# Antibody mutations against the transcriptional repressor SdpR

The target is the bacterial repressor SdpR: MKPGGYEVAASARLDATFLALADPTRRAILARLALGEASVMELAAPFTMSQPAISKHLKVLERAGLVRVGQDAQRRPRRLDGEALQAASVWIEKCRAEWEANYQRLDRLLAALQRGERPGGRAPRKTSPRARR

The starting antibody Fv, numbered sequentially along each chain, is: VH: QVQLVESGGGLVQPGRSLRLSCAASGFTFSDASMHWVRQVPGKGLEWVSGINHEDGKKVYADFVKGRFTIARDNAKNSLFLQMNSLRAEDTALYYCAKGDSDDDLRPTRMDVWGQGTTVTVSS VL: AIQMTQSPSSLSASVGDRVTITCRTSQTVIGFLNWYQQKPGKAPKLLIYDATNLQSGVPSRFSGSGYGTDFTLTISSLQPEDFATYFCQQGLYAPLAFGQGTKVEIK

Structure prediction before any mutation:
């Protein structure tokens, strides 16, 4: 694993993953594949979209790393690939966790200010450990 | 202006057949999925059948049970519904409806409708 | 086939009222639920497609929301021309299905 090369490849793959997920039709296809693998024909049968349309969507999902073709050469089933989804989930969780940590830091600061000083003057100050802590 | 005009309805006895037609104009007919939807007066809408444009995939409601056949003639901008073994419960106003022409890449919505043709099945 | 249930089946409202109609599907249709308006003696008219998108030419007082199995059509300020029957329709799975309709009447 090359640190610089891996990070560039992971960023490019993450972009492709989010672009592929930004389509509700492709999300419908992924939701079906979450229940089990399917050939292109099997996948298209219950949907209103045409089989060529399903195939076009699958190519985008495959290129994004969200779907792979199974080993059965005859059926060529499609299945979810969890790696790309995991990468997207990790990125989203990182953003959420940073936001939560910043909010908790602010909340603790505000609580400390409220305990440290009562508004009776213009500047907060600690006056007594027993009164303020 | 997109227009859909249905024809071929009428009064028929149970067990007989009718062929409905829909003449389309104002859009590239070969680029749109097409649908039949029926409505009993004072009641709800019931989808009957659809046909995709790109692969010609035909889909039918469960109640059709092989009695109806949808077809299209892109050269004549026409949609058809062959209705065989008609039953009293097939009595309805039959609408022709145009699906979105957006590449068949999206699930079905019906953006233009005809005025309908009445089918009455009565003994 | 996917079962579609609208609520209420009918309602009476005055001009200017906010009207809310719901549609529930028996299985998830993701966001692929459409809303149609039908006036007596007329063909249905597409209002909202894919849950939230306003069809061209439809007034902005109409809006849609929902995802999965629960969907809502809202008319923010009912106008005289809005008295009609409203139908939901799922477009994701064949066979297609419509809700039974909701009739909006003048009080």
């Amino acid at each position: 694993m090359k640190p610089g090369g891996y990070e560039v490849a992971a960023s490019a793959r993450l972009d492709a993953t989010f672009l592929a997920l930004a389509d509700p039709t492709r999300r419908a296809i992924l939701a079906r594949l979450a229940l089990g693998e399917a050939s292109v024909m099997e996948l298209a049968a219950p949907f209103t979209m045409s089989q060529p349309a399903i195939s076009k969507h699958l190519k985008v999902l495959e290129r994004a790393g969200l779907v792979r073709v199974g080993q059965d050469a005859q059926r060529r089933p499609r299945r979810l690939d969890g790696e790309a989804l995991q990468a997207a989930s990790v990125w989203i969780e990182k953003c959420r966790a940073e936001w939560e940590a910043n909010y908790q830091r602010l909340d603790r600061l505000l609580a400390a200010l409220q305990r440290g000083e009562r508004p009776g003057g213009r500047a907060p100050r600690k006056t007594s450990p027993r009164a303020r802590r | 202006q997109v227009q859909l005009v249905e024809s071929g309805g009428g009064l028929v006895q149970p067990g007989r057949s009718l062929r409905l037609s829909c003449a389309a104009s104002g859009f590239t007919f070969s680029d749109a999925s097409m649908h039949w939807v029926r409505q009993v007066p004072g009641k709800g809408l019931e989808w009957v059948s659809g046909i995709n444009h790109e692969d010609g995939k035909k889909v039918y409601a469960d109640f059709v049970k092989g009695r109806f056949t949808i077809a299209r003639d892109n050269a004549k901008n026409s949609l058809f519904l062959q209705m065989n073994s008609l039953r009293a419960e097939d009595t309805a106003l039959y609408y022709c409806a145009k699906g979105d022409s957006d590449d068949d890449l999206r699930p079905t919505r019906m953006d233009v409708w005809g005025q309908g043709t009445t089918v009455t099945v009565s003994s | 086939a996917i079962q579609m249930t609208q609520s209420p089946s009918s309602l009476s409202a005055s001009v200017g009222d906010r009207v809310t109609i719901t549609c529930r599907t028996s299985q998830t249709v993701i966001g692929f639920l459409n809303w149609y308006q039908q006036k007596p003696g007329k063909a249905p008219k597409l209002l909202i497609y894919d849950a939230t998108n306003l069809q061209s030419g439809v007034p902005s007082r109409f809006s849609g929301s929902g995802y999965g199995t629960d969907f809502t059509l809202t008319i923010s300020s009912l106008q005289p021309e809005d008295f009609a029957t409203y139908f939901c329709q799922q477009g994701l799975y064949a066979p297609l299905a419509f809700g039974q309709g909701t009739k909006v009447e003048i009080k």

All structures and effects on binding described here come from prediction, and none has been measured in a laboratory.

## The VH loops and their VL neighbors

What does VH Arg106Ile do? The arginine, in CDR-H3, only grazes target Thr25 and Met49. The variant is predicted to bind far worse, and the model cannot place it reliably. Such light contacts do not explain the loss; arginine may help shape the loop.

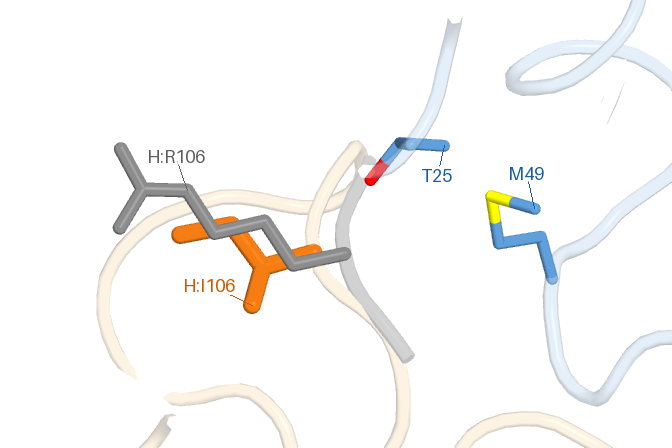
VH Arg106Ile beside target Thr25 and Met49, with the old side chain gray, the new one orange and target residues blue. Here and below, any dashes link polar atoms that lie close in one sampled model; the text follows the consensus of the predictions, so the two can differ.

How do VH Asp55Tyr and VL Ile30Val fare together? Asp55 lies against target Ser50 and Pro52 and hydrogen-bonds to the Gln51 backbone, while Ile30 touches target Ala28. Predicted binding is about the same, so the starting design remains the parent sequence. Tyr55 makes no lasting contact, but Val30 meets target Pro24 and Ala28. Either Asp55 matters little or the changes offset each other.

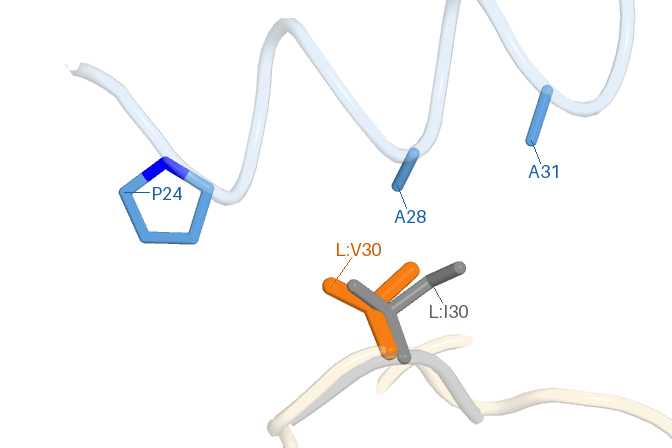
VL Ile30Val with target Pro24, Ala28 and Ala31.

What follows from VH Pro107Asn with VL Leu92Tyr? Pro107 rests on target Thr25 and Met49. Leu92 contacts target Ala28, Phe47 and Met49, and its backbone hydrogen-bonds to Thr48. The calculation strongly disfavors the pair and finds no dependable binding arrangement. Asparagine may loosen the loop, or tyrosine may crowd a hydrophobic patch.

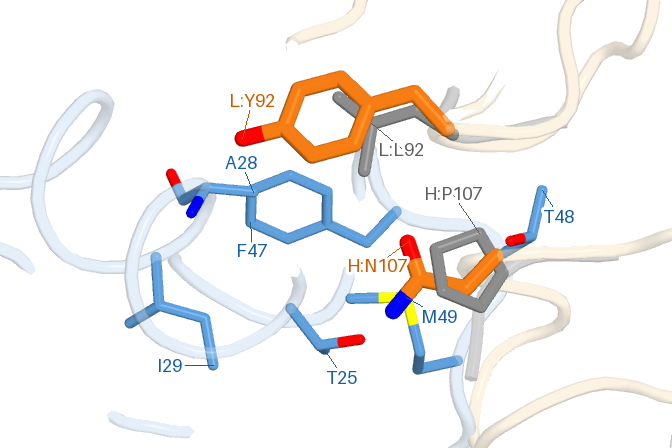
VL Leu92Tyr and VH Pro107Asn, overlaid on the parent pose, with target Thr25, Ala28, Phe47 and Met49.

What about VH Arg106Ala with VL Tyr93Phe? Arg106 brushes target Thr25 and Met49, and Tyr93 lies against target Pro46 and Phe47. This variant is predicted to bind much more weakly, with its position uncertain. Since Tyr93Phe removes only a hydroxyl, losing the arginine is the likelier cause.

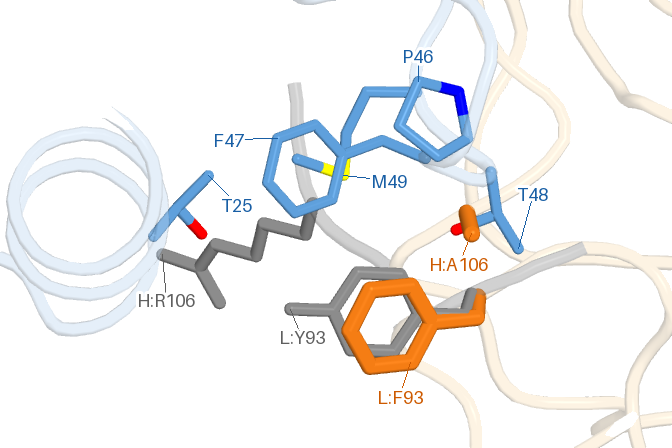
VL Tyr93Phe and VH Arg106Ala, overlaid on the parent pose, with target Thr25, Pro46, Phe47 and Met49.

How does VH Asp55Thr combine with VH Pro107Leu? The aspartate meets target Ser50 through Pro52, and the proline meets Thr25 and Met49. The combination is predicted to bind far worse and yields no trustworthy complex. Leucine keeps the hydrophobic character but lacks proline's backbone constraint, which may matter, although Thr55 could contribute.

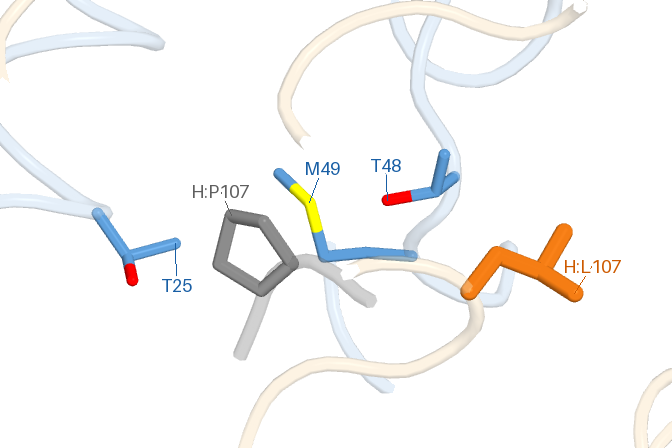
VH Pro107Leu, overlaid on the parent pose, with target Thr25, Thr48 and Met49.

## The VL contact surface and CDR-H3

What happens with VL Ile30Phe and VL Tyr93Phe? Ile30 touches target Ala28, and Tyr93 touches Pro46 and Phe47. The pair is predicted to bind better and becomes the parent sequence. Phe30 spans target Ala28 and Ala31, Phe93 keeps the tyrosine's partners, and VL Leu96 now reaches target Thr48. Broader nonpolar coverage may help, though neither mutation can be credited alone.

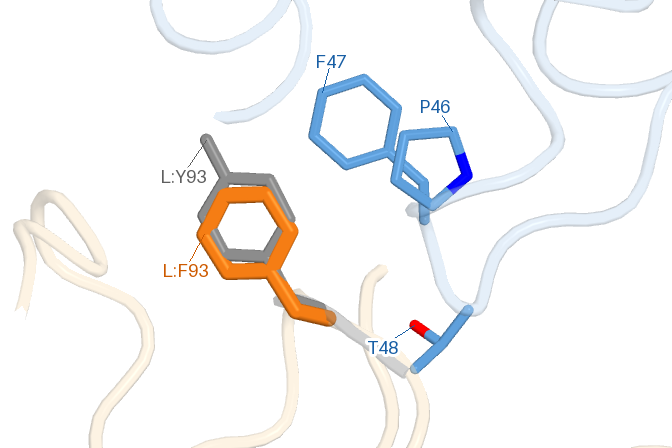
VL Tyr93Phe with target Pro46, Phe47 and Thr48.

What is the effect of VH Thr108Ala? The threonine nestles against target Thr48, hydrogen-bonding through both backbone and side chain. Predicted binding hardly changes, and the parent sequence stays. Alanine keeps the packing and backbone bond, suggesting that the hydroxyl is dispensable.

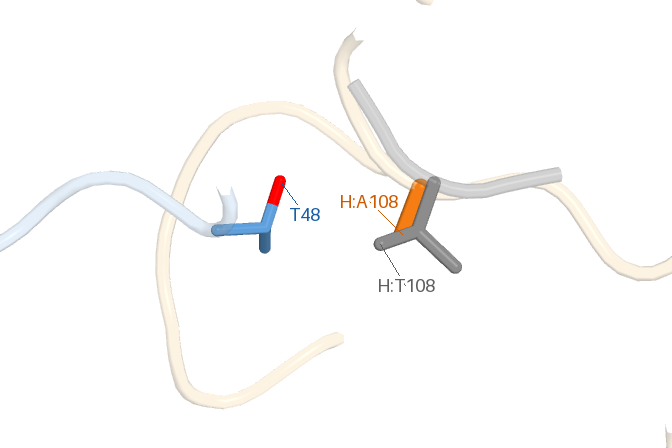
VH Thr108Ala with target Thr48.

How does the calculation treat VL Phe30Trp with VL Phe93Ile? Phe30 covers target Ala28 and Ala31, and Phe93 covers Pro46 and Phe47. The variant is heavily disfavored, and no reliable complex emerges. Tryptophan may be too large, or branched isoleucine a poor substitute for a flat ring.

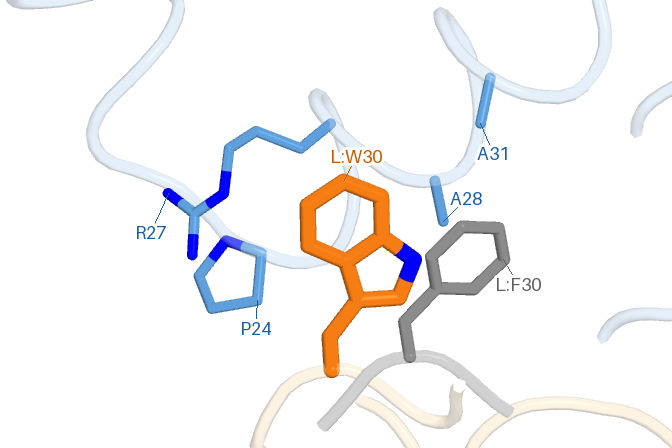
VL Phe30Trp with target Pro24, Arg27, Ala28 and Ala31.

What comes of VH Pro107Arg with VL Gly91Tyr? Pro107 contacts target Thr25 and Met49, while the Gly91 backbone hydrogen-bonds to Thr48. Together the mutations are predicted to bind far more weakly, leaving the placement in doubt. Both add considerable bulk near target Thr48 and Met49, where space may be limited.

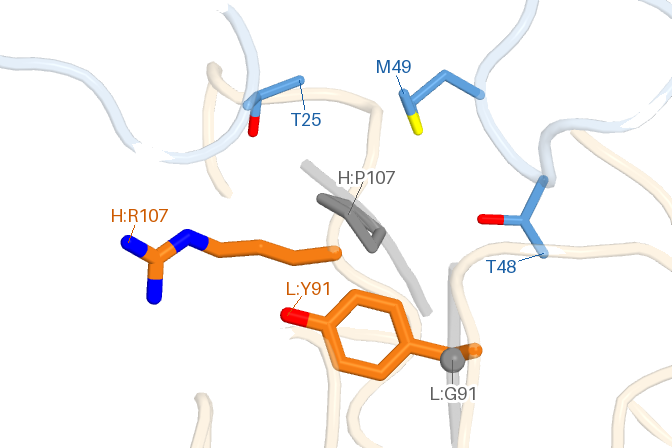
VH Pro107Arg and VL Gly91Tyr, overlaid on the parent pose, with target Thr25, Thr48 and Met49.

And VH Asp55Thr with VH Pro107Ile? Asp55 bonds to the target Gln51 backbone beside Ser50 and Pro52, and Pro107 sits on Thr25 and Met49. The calculation sharply disfavors this variant and cannot settle its orientation. Proline's loss is a recurring suspect, but this trial does not isolate it.

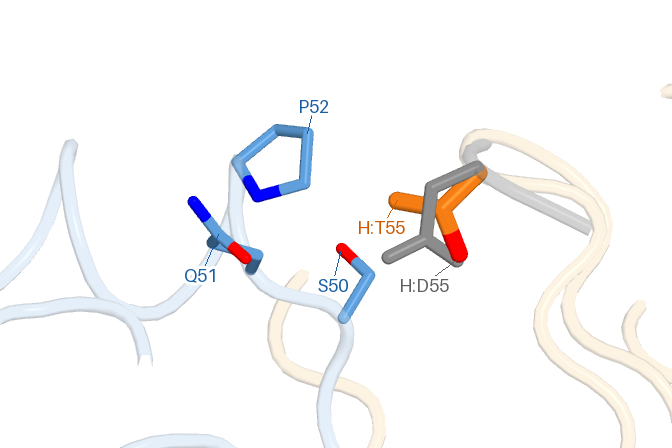
VH Asp55Thr, overlaid on the parent pose, with target Ser50, Gln51 and Pro52.

What do VL Phe32Leu and VL Leu92Phe do? Phe32 lies against target Pro24 and Thr25, while Leu92 meets Ala28, Phe47 and Met49 and bonds to Thr48. The swap is predicted to bind much worse, with no dependable pose. Both positions stay hydrophobic, so shape probably matters at one or both.

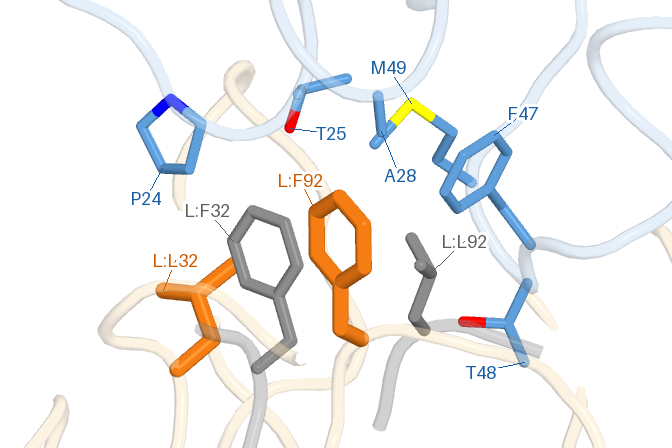
VL Leu92Phe and VL Phe32Leu with target Pro24, Thr25, Ala28, Phe47 and Met49.

How does VH Pro107Ile fare alone? The proline again starts against target Thr25 and Met49. This single mutant is predicted to bind far worse and cannot be placed with confidence, so Pro107Ile suffices to explain its earlier pairing with Asp55Thr. Proline's compact ring likely holds CDR-H3 in a shape that fits.

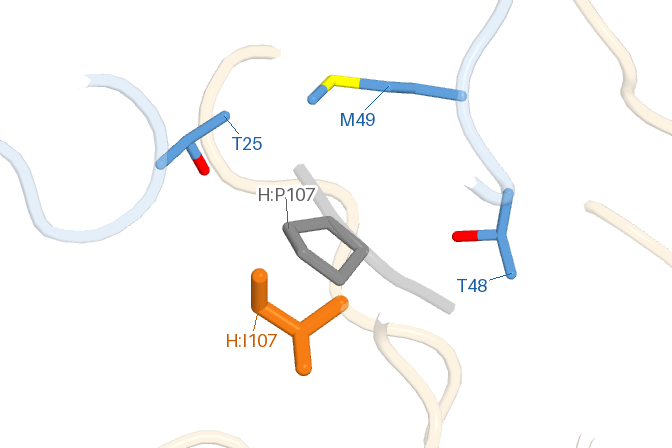
VH Pro107Ile with target Thr25, Thr48 and Met49.

## Around target Ala44 to Thr48

What does VL Ala94His change? The alanine forms a backbone-to-backbone hydrogen bond with target Pro46. The mutant is predicted to bind more tightly and becomes the parent sequence. His94 keeps that bond and leans on target Thr48. This added packing may outweigh the loss of other contacts: VH Asn52 and VL Leu96 with Thr48, and VH Lys57 with Phe47.

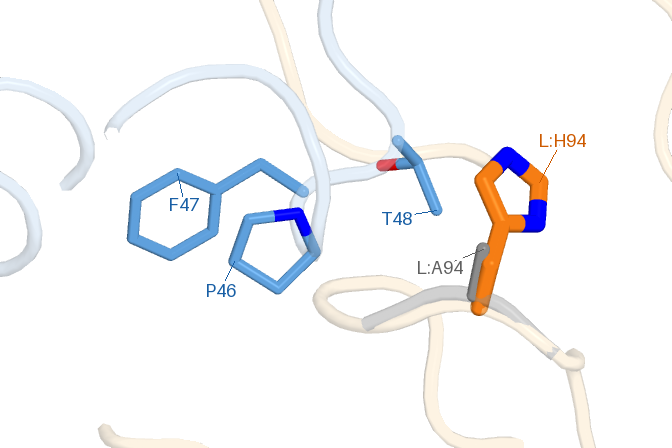
VL Ala94His with target Pro46, Phe47 and Thr48.

What about VH Lys57Arg? In the parent sequence, this CDR-H2 lysine hydrogen-bonds to the target Ala45 backbone. The calculation has no real preference, and the mutation is not kept. Arginine's broad guanidinium group reaches the backbones of target Ala44, Ala45 and Phe47. However, the salt bridge from VH Glu54 to target Lys56 disappears, as does some packing at Ser50 and Pro52, perhaps cancelling the gain.

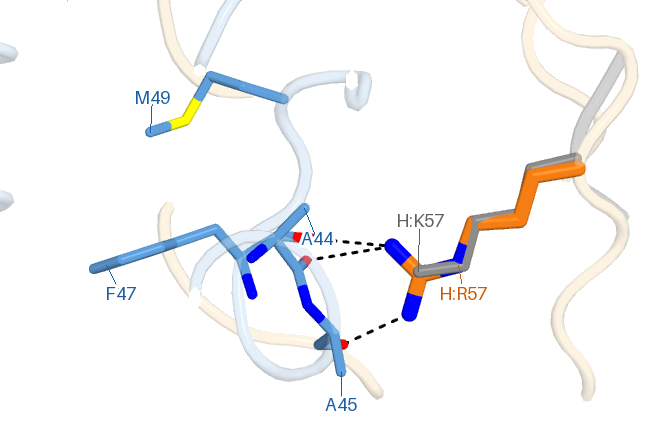
VH Lys57Arg with target Ala44, Ala45, Phe47 and Met49.

How do VL Leu92Ile and VL His94Tyr perform? Leu92 touches target Phe47 and Met49 and bonds to Thr48; His94 bonds to Pro46 and touches Thr48. Predicted binding is essentially level, and the parent sequence stands. Ile92 gives up Met49 and some hydrogen bonding to Thr48, while Tyr94 adds contact with Phe47. These effects may balance.

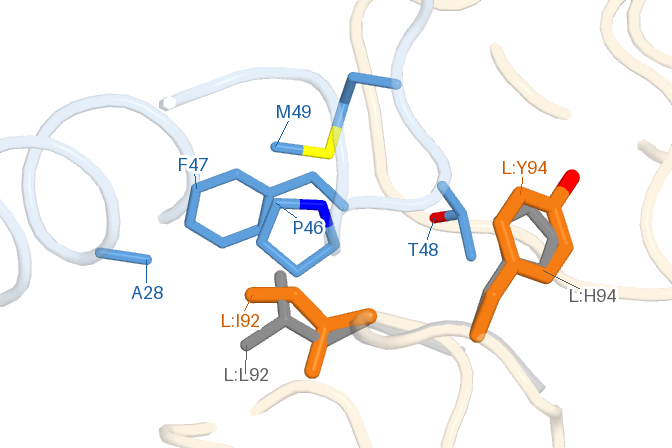
VL Leu92Ile and VL His94Tyr with target Pro46, Phe47, Thr48 and Met49.

What results from VL Phe32Met with VL Gly91Asn? Phe32 rests on target Pro24 and Thr25, and the Gly91 backbone bonds to Thr48. The pair is predicted to bind worse and is dropped. Both new residues retain those contacts, and VL Phe30 and framework Tyr67 reach target Arg27, but VH Glu54 and Asp104 lose their contacts with target Ser50, Pro52 and Lys56. Flexible methionine or polar asparagine may fit less well; the contacts do not settle the cause.

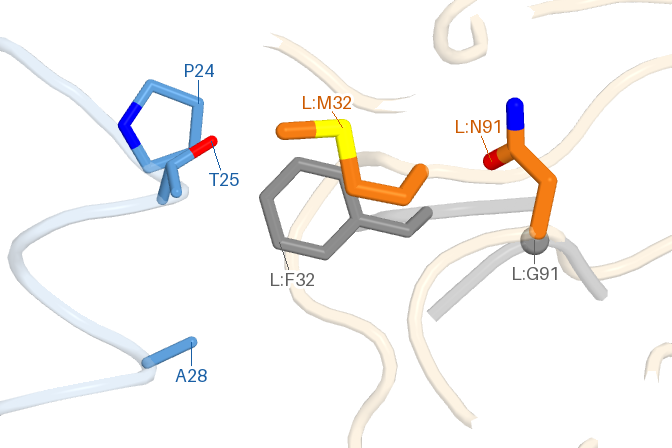
VL Phe32Met and VL Gly91Asn with target Pro24, Thr25 and Ala28.

What happens when VH Lys57Arg joins VL Gly91Val? Lys57 bonds to the target Ala45 backbone, and Gly91 to Thr48. The calculation favors this pair, and it is carried forward. Arg57 bonds to the backbones of target Ala44, Ala45 and Phe47, and Val91 keeps the Thr48 bond. VL Phe30 and Tyr67 reach target Arg27 and VL Leu96 regains Thr48, while VH loses the Lys56 salt bridge and some packing at Thr25 and Ser50. Because Lys57Arg alone was neutral, valine probably makes the difference, alone or with arginine, perhaps by steadying CDR-L3.

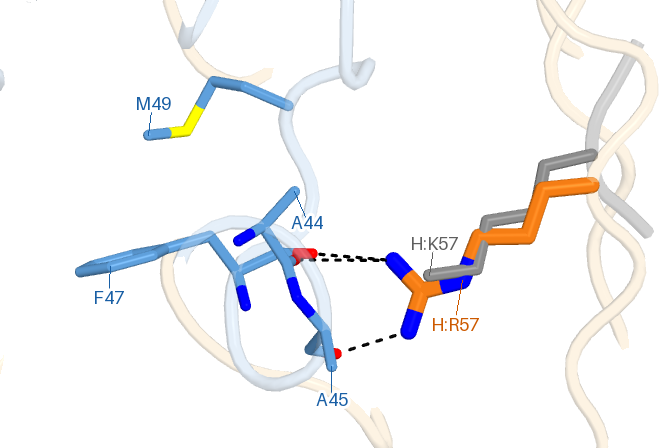
VH Lys57Arg with target Ala44, Ala45, Phe47 and Met49.

## What SdpR wants from a binder

The best design carries VH Lys57Arg and VL Ile30Phe, Gly91Val, Tyr93Phe and Ala94His. It is predicted to bind far better than the start, with a confidently modelled interface: VH: QVQLVESGGGLVQPGRSLRLSCAASGFTFSDASMHWVRQVPGKGLEWVSGINHEDGRKVYADFVKGRFTIARDNAKNSLFLQMNSLRAEDTALYYCAKGDSDDDLRPTRMDVWGQGTTVTVSS VL: AIQMTQSPSSLSASVGDRVTITCRTSQTVFGFLNWYQQKPGKAPKLLIYDATNLQSGVPSRFSGSGYGTDFTLTISSLQPEDFATYFCQQVLFHPLAFGQGTKVEIK

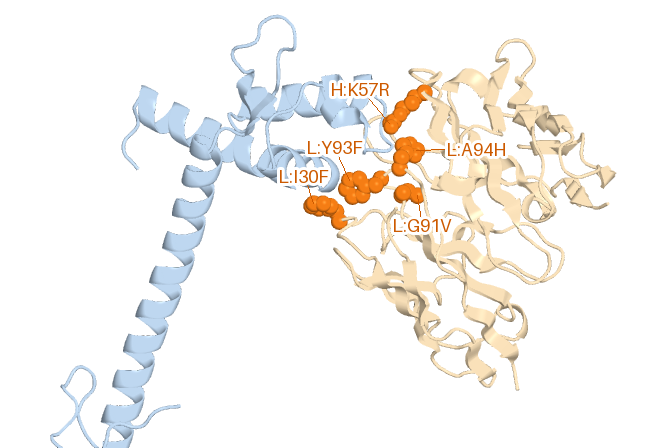
The final complex, with the target pale blue, the binder pale orange and side chains that differ from the start as orange spheres.

The predictions favor a binder that grips the target's Pro46 to Met49 loop through backbone hydrogen bonds from VL 91, 92 and 94, surrounded by well-fitted side chains. These are a small hydrophobic residue at VL 91, leucine at 92, an aromatic ring at 93 and histidine at 94, where tyrosine is tolerated alongside Ile92. Phenylalanines at VL 30 and 32 cover the target helix from Pro24 to Ala28. In VH, Arg57 donates hydrogen bonds to the target backbone around Ala45, and Leu105 lies against target Ala53 and Lys56.

The predictions favor keeping VH Arg106 and Pro107, however modest their contacts look. Aromatic rings at VL 91 or 92, replacements for VL Phe32, and VL Trp30 with Ile93 are best avoided, though each was tested only in combination. Extra contacts alone do not guarantee better predicted binding.